Student: How does a binder cover a greasy patch that has charges at its edges? This site on the bacterial IS1600 family transposition protein sets leucines and methionines beside glutamates, and the binder is a helical miniprotein of 92 residues.

The target: MRHDPASGAIVIMLRELKMYGMAQAVAELTAQGAPAFEAAQPILAQLLKAETAEREVRSVAYQLKVARFPVYRKRRLTTLLTAAL

The starting binder: SNPPILELLLSKRIRKGLAQLFARAAKSKEAMEALGNLFLNAFVKSGDLQAFSLGIEIVEAAAKKVKKGSPPHKRLEKVIKRLKAGKKAAAS

Computed backbone of the complex, before any changes:
């Protein structure tokens, strides 16, 4: 079985979101090679990227927030966190 | 042949996954606006009334996954209203 690189990225994103049924459906439809479904893949990628990008921004903000010492963080990191946001 | 957006939405497993995606995105105003705009734009470009109807069903299914009256629920209802208005305009 051959994997289309574009569809592979979509399936990977869907599995990361734990959308396994949809991931399997995309894999199956990709294997069928239907031209209409291939034309639909950019729409699907855009929808997934819109949610994935928002998630990544929230994750980075959280990691910056927890990277601090208890006392030192309170005084110094508040200033740094404000500058980073 | 079917428009690409309709071909995507004919799969029940894809519709179910998209409902999950909208329910997740509804927790963020920015994500919901991006998803809603992308969805509506695809349906308007196609002009396909069946695709509009399936899209509305997807977002309605997403709304059932979140607490009624919550901010995520209200955001999903707003998208449903936009899609219904778009379908009506396309039918004219």
């Amino acid at each position: 079985m051959r994997h289309d690189p574009a569809s592979g990225a979509i399936v990977i994103m869907l599995r990361e979101l734990k959308m396994y049924g949809m991931a399997q459906a995309v894999a199956e439809l990709t294997a069928q090679g239907a031209p209409a479904f291939e034309a639909a893949q950019p729409i699907l990628a855009q929808l997934l990227k819109a949610e994935t990008a928002e998630r990544e921004v929230r994750s980075v903000a959280y990691q910056l927030k927890v990277a601090r010492f208890p006392v030192y963080r309170k005084r110094r990191l508040t200033t740094l966190l404000t500058a980073a946001l | 042949s079917n428009p690409p957006i309709l071909e995507l939405l004919l799969s029940k497993r894809i519709r179910k996954g998209l409902a999950q995606l909208f329910a997740r995105a509804a927790k963020s105003k920015e994500a919901m606006e991006a998803l809603g705009n992308l969805f509506l734009n695809a349906f308007v470009k196609s002009g396909d009334l069946q695709a509009f109807s399936l899209g509305i069903e997807i977002v309605e299914a997403a709304a059932k996954k979140v607490k009624k009256g919550s901010p995520p629920h209200k955001r999903l209802e707003k998208v449903i209203k936009r899609l219904k208005a778009g379908k009506k305009a396309a039918a004219s």

Tutor: It has to bury nonpolar surface without leaving polar groups unpaired. We can compare each variant with the current lead, the best design so far. All structures and binding outcomes here are computational estimates, and none has been measured.

Student: What does lysine in place of Ala31 do, on the binder's third helix?

Tutor: It is computed to be strongly favorable and gives the current lead. Alanine only grazes target Glu51, whereas lysine lies against it and hydrogen-bonds to its backbone. The longer reach probably anchors this edge of the interface.

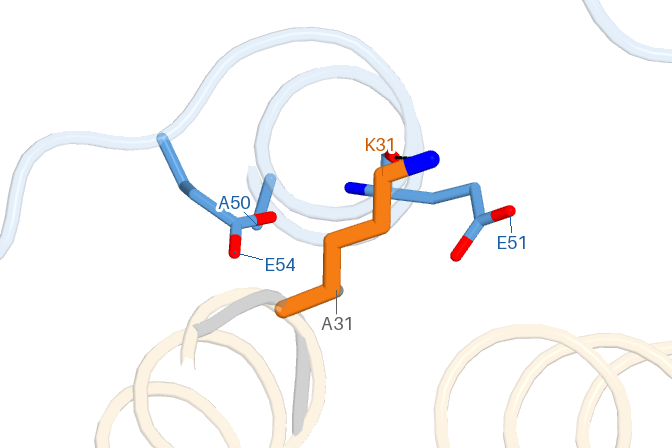
Lysine (orange) in place of Ala31 (gray), with target Ala50, Glu51 and Glu54 (blue). These views use one predicted model apiece and draw its polar contacts as dashes; the discussion ignores those that don't recur across predictions.

Student: And tyrosine in place of Glu7, on the first helix?

Tutor: That is computed to be unfavorable. The ring keeps glutamate's contacts with target Ala36 and Phe37 and adds Leu29 and Ala34, while binder Ile14 loses target Val26. The contacts don't clearly explain the decline.

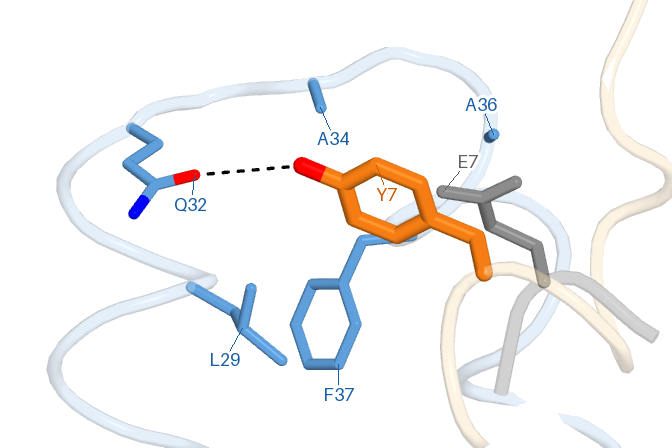
Tyrosine in place of Glu7, with target Leu29, Ala36 and Phe37.

Student: What about arginine in place of Lys31, tryptophan in place of Leu40, methionine in place of Ala42 and leucine in place of Val44?

Tutor: This third-helix set is computed to be very unfavorable. Arginine trades the backbone hydrogen bond for a salt bridge with target Glu51, and methionine rests on target Ile43. Position 40 still has no steady partner, and position 44 loses target Tyr72 and Leu77. The binder also shifts, and no single mutation can be blamed.

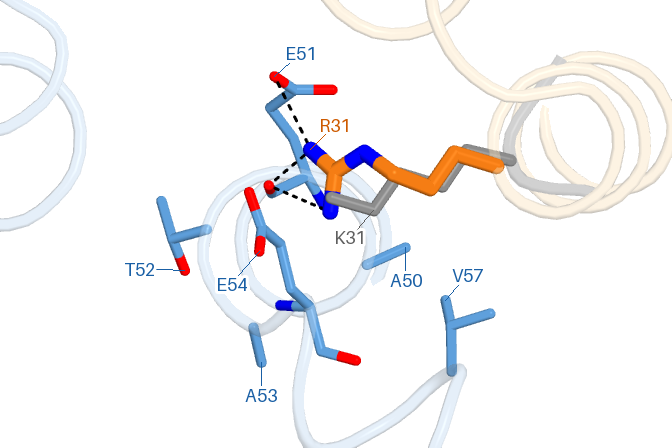
Arginine in place of Lys31, with target Glu51 and Glu54.

Student: Tryptophan in place of Asn41, on the same helix?

Tutor: It is computed to be strongly unfavorable. Asparagine has no lasting target contact, and tryptophan merely brushes target Leu81, so the bulky ring may have nowhere to settle.

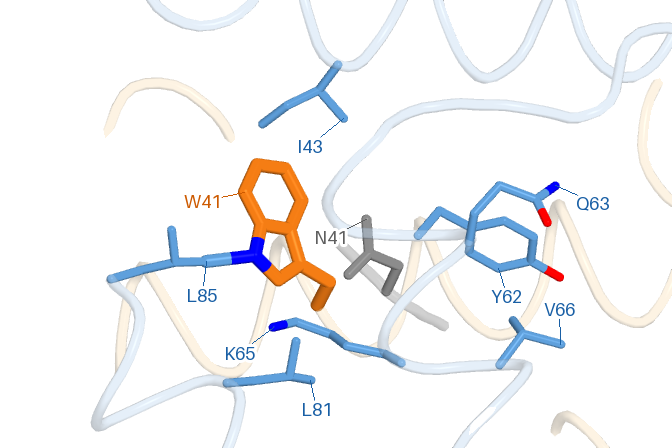
Tryptophan in place of Asn41, with target Ile43, Leu81 and Leu85.

Student: How does valine in place of Leu8 fare?

Tutor: This mutation is computed to be unfavorable. Leucine touches target Leu44, and valine touches Phe37 and Ala40 as well, so the contacts offer no explanation. Valine's lower helix propensity might unsettle the first helix.

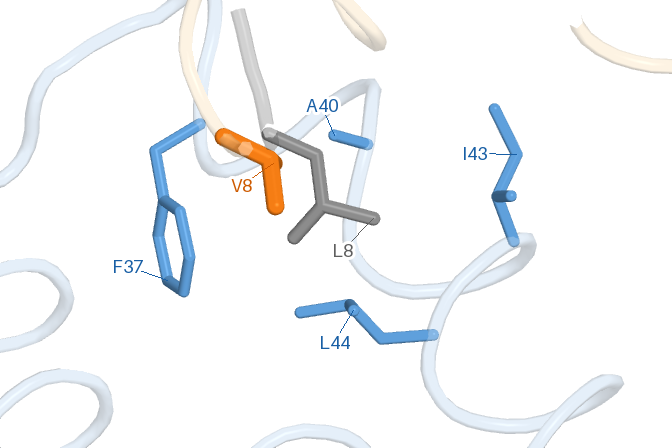
Valine in place of Leu8, with target Phe37, Ala40 and Leu44.

Student: On the second helix, what about serine in place of Arg13?

Tutor: Serine is computed to be highly unfavorable. Arginine lies on target Ala25 and forms a salt bridge with Glu28. Serine is short and neutral and only skims the surface, so the missing charge pair is a likely cause.

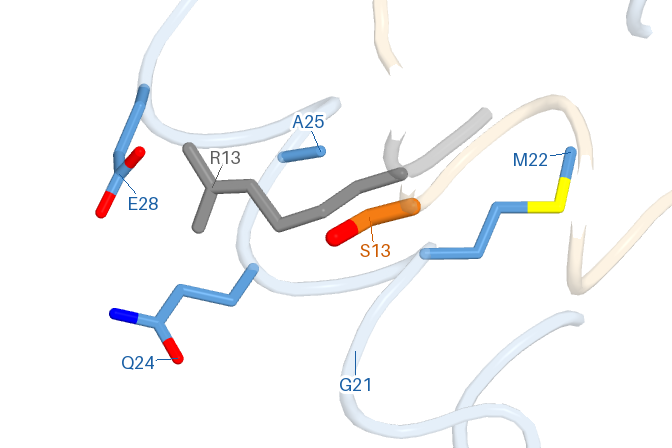
Serine in place of Arg13, with target Ala25 and Glu28.

Student: And tyrosine in place of Arg24?

Tutor: That is computed to be very unfavorable too. From the second helix, arginine contacts target Leu17 and Met19 and hydrogen-bonds to the Leu17 backbone. Tyrosine keeps only Met19. A flexible, positive side chain probably suits this spot near the target's glutamates better than a rigid ring.

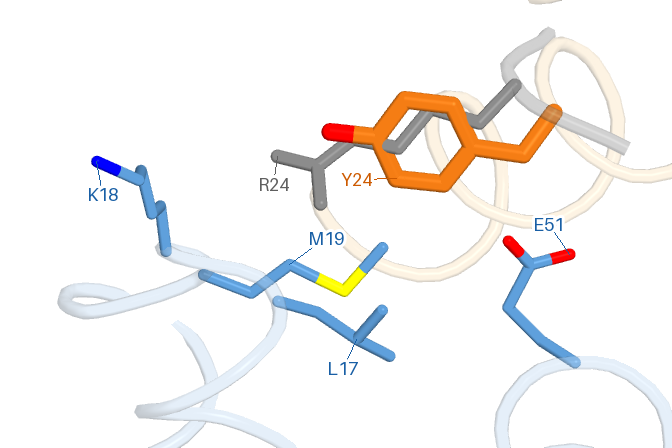
Tyrosine in place of Arg24, with target Leu17, Met19 and Glu51.

Student: What happens with valine in place of Leu35?

Tutor: It is computed to be favorable and joins Lys31 in the current lead. This third-helix position moves from target Leu47 to Ala50 and Glu51 as the binder shifts. Binder Ala42 gains target Ile43, although binder Arg24 loses its hydrogen bond to target Leu17. The smaller side chain may let the helix seat better.

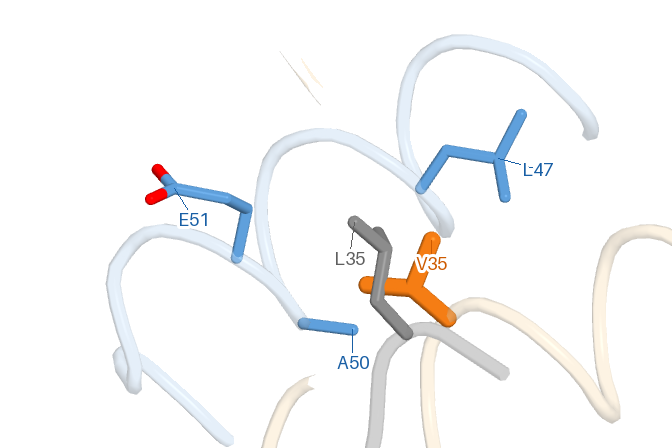
Valine in place of Leu35, with target Leu47, Ala50 and Glu51.

Student: Suppose a variant has glutamate in place of Ile14, leucine in place of Glu33, tyrosine in place of Val35 and tryptophan in place of Leu38?

Tutor: The combination is computed to be strongly unfavorable, with no reliable bound arrangement. In the current lead, Ile14 touches target Met22, Val26 and Phe37, and binder Val35 and Leu38 also face the target. Buried charge or crowding by the rings could be responsible, but the effects can't be separated.

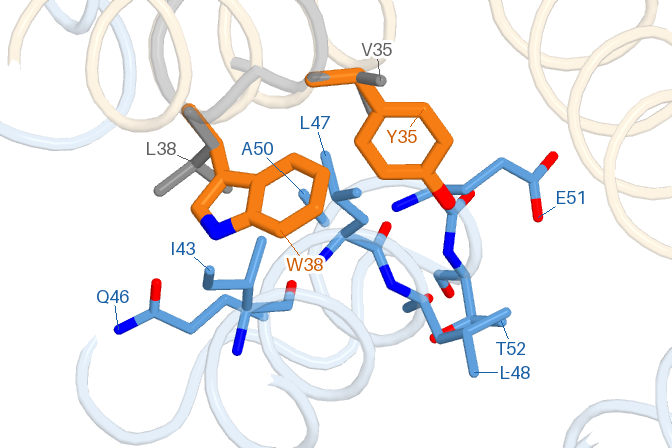
Tryptophan in place of Leu38 and tyrosine in place of Val35, overlaid on the current lead's pose, with target Gln46, Leu47 and Ala50.

Student: Isoleucine in place of Leu38?

Tutor: The swap is computed to be neutral, so the current lead stays. Both isomers reach from the third helix to target Gln46 and Leu47, apparently offering similar nonpolar cover.

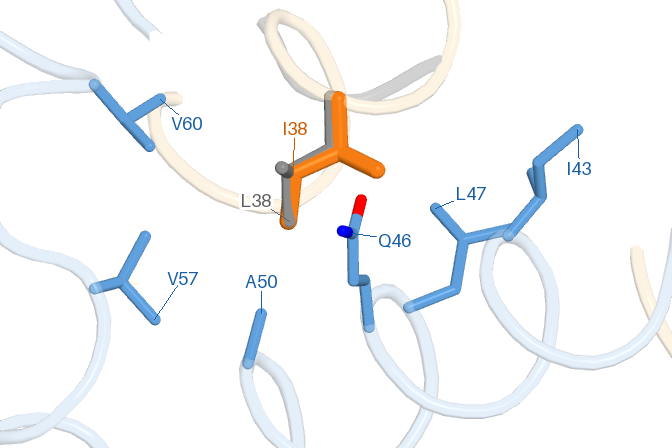
Isoleucine in place of Leu38, with target Gln46 and Leu47.

Student: What about asparagine in place of Ser11, in the loop after the first helix?

Tutor: It is computed to make little difference. Either small polar residue only grazes target Ala25 and Leu29.

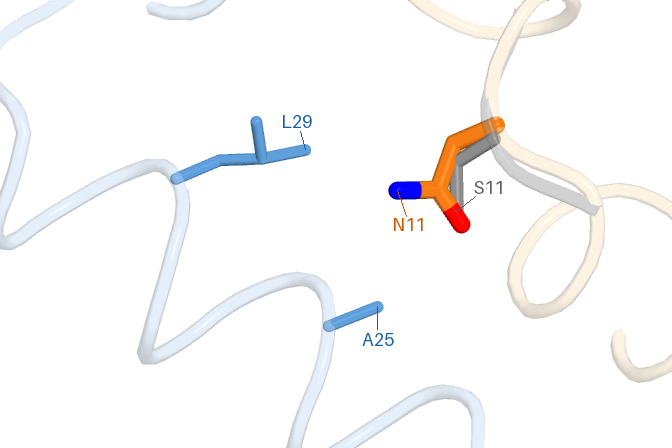
Asparagine in place of Ser11, with target Ala25 and Leu29.

Student: And lysine in place of Glu33?

Tutor: This charge reversal is computed to be neutral. The third-helix glutamate has no steady target partner, and lysine scarcely reaches target Leu85.

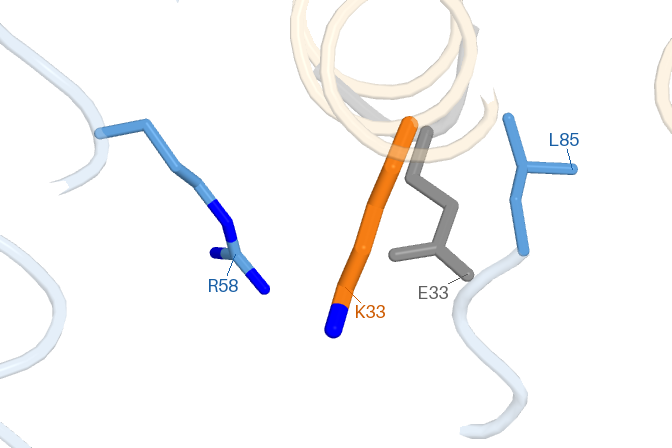
Lysine in place of Glu33, with target Arg58 and Leu85.

Student: How about tyrosine in place of Ile5, leucine in place of Arg24, tyrosine in place of Lys31 and histidine in place of Leu38?

Tutor: That variant is computed to be highly unfavorable and cannot be placed on the target with confidence. It replaces both basic residues that hold target Glu51, including Arg24, which forms a salt bridge there in the current lead. It also alters the aliphatic partners of target Ile43 and Leu47. Any of these changes might contribute.

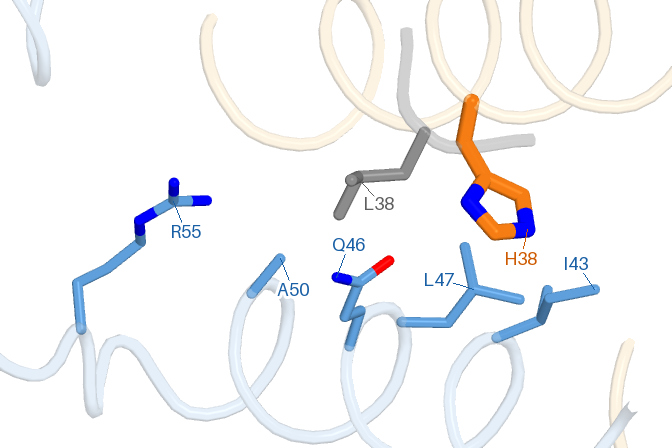
Histidine in place of Leu38, overlaid on the current lead's pose, with target Gln46 and Leu47.

Student: Phenylalanine in place of Glu33?

Tutor: Binding is computed to be about unchanged. The ring meets target Ala61, Ala84 and Leu85 where glutamate holds nothing, but these contacts outside the main site seem to add little.

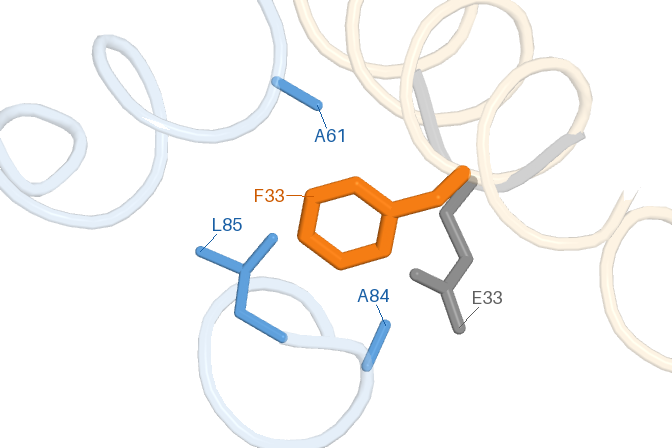
Phenylalanine in place of Glu33, with target Ala61, Ala84 and Leu85.

Student: What does valine in place of Ile5 do?

Tutor: It is computed to be strongly unfavorable. Isoleucine on the first helix rests against target Ile43, which valine, one carbon smaller, hardly reaches. Binder Leu21 also loses target Leu48. Side-chain length appears to matter here.

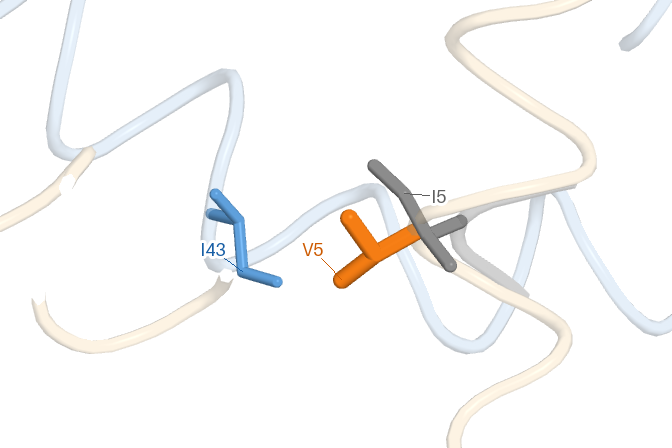
Valine in place of Ile5, with target Ile43.

Student: And lysine in place of Leu21?

Tutor: Lysine is computed to be very unfavorable, leaving no trustworthy model of the complex. This second-helix leucine nestles among target Met19, Leu47, Leu48 and Glu51. Burying a charge in that mostly nonpolar pocket is probably costly, even with a glutamate nearby.

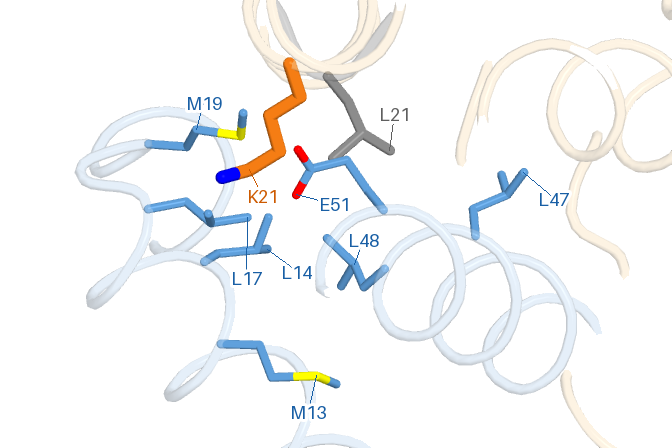
Lysine in place of Leu21, overlaid on the current lead's pose, with target Met19, Leu47 and Leu48.

Student: What about asparagine in place of Ser11, isoleucine in place of Leu38, leucine in place of Phe43 and valine in place of Ile58?

Tutor: The set is computed to be favorable, and all four enter the current lead. Binder positions 11 and 38 keep their contacts, while 43 and 58, on the third and fourth helices, have no steady ones before or after. Binder Leu8 gains target Ile43, and binder Gln20 gains target Met19. The first two mutations are neutral alone, so internal repacking may help, but no one mutation earns the credit.

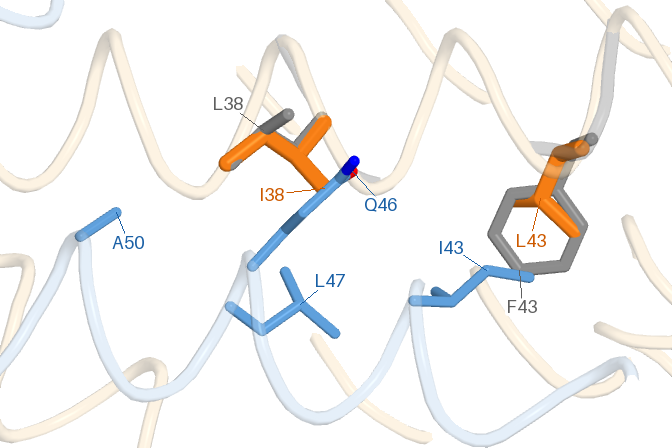
Isoleucine in place of Leu38 and leucine in place of Phe43, with target Ile43, Gln46 and Leu47.

Student: Histidine in place of Lys31?

Tutor: It is computed to be neutral, so lysine stays. Histidine keeps the hydrogen bond to the backbone of target Glu51 and adds one to its side chain. That suggests the backbone bond matters more than a full positive charge.

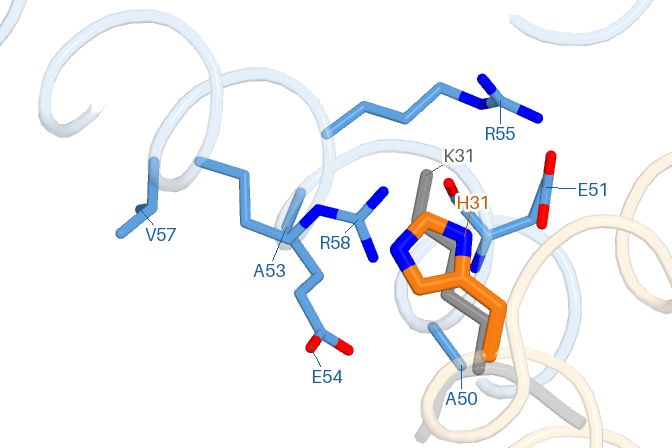
Histidine in place of Lys31, with target Ala50, Glu51 and Glu54.

Student: Which design comes out best overall?

Tutor: The one carrying Asn11, Lys31, Val35, Ile38, Leu43 and Val58, which is computed to be far more favorable than the start.

Its sequence: SNPPILELLLNKRIRKGLAQLFARAAKSKEKMEAVGNIFLNALVKSGDLQAFSLGIEVVEAAAKKVKKGSPPHKRLEKVIKRLKAGKKAAAS

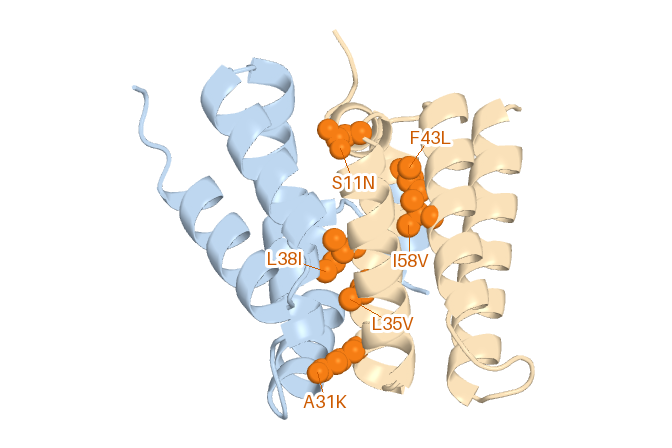
The final complex, with the target pale blue, the binder pale orange and side chains that differ from the start as orange spheres.

Student: So what does this target want from a binder?

Tutor: The predictions favor a nonpolar center with well-matched side-chain sizes. That means binder Ile5 and Leu8 against target Ile43 and Leu44, binder Ile14 and Leu18 over target Met22, and binder Leu21 among target Met19, Leu47 and Leu48. On the binder's third helix, valine is preferred to leucine at 35, and either leucine or isoleucine serves at 38.

At the rim, they favor polar side chains with reach: binder Arg13 paired with target Glu28, binder Arg24 with target Glu51, and lysine or histidine at binder position 31 bonding to that glutamate's backbone. They argue against burying charge at binder position 21, shortening 5, 8 or 13, and placing large rings at 7, 24 or 41. Extra contacts alone are no guarantee of better predicted binding.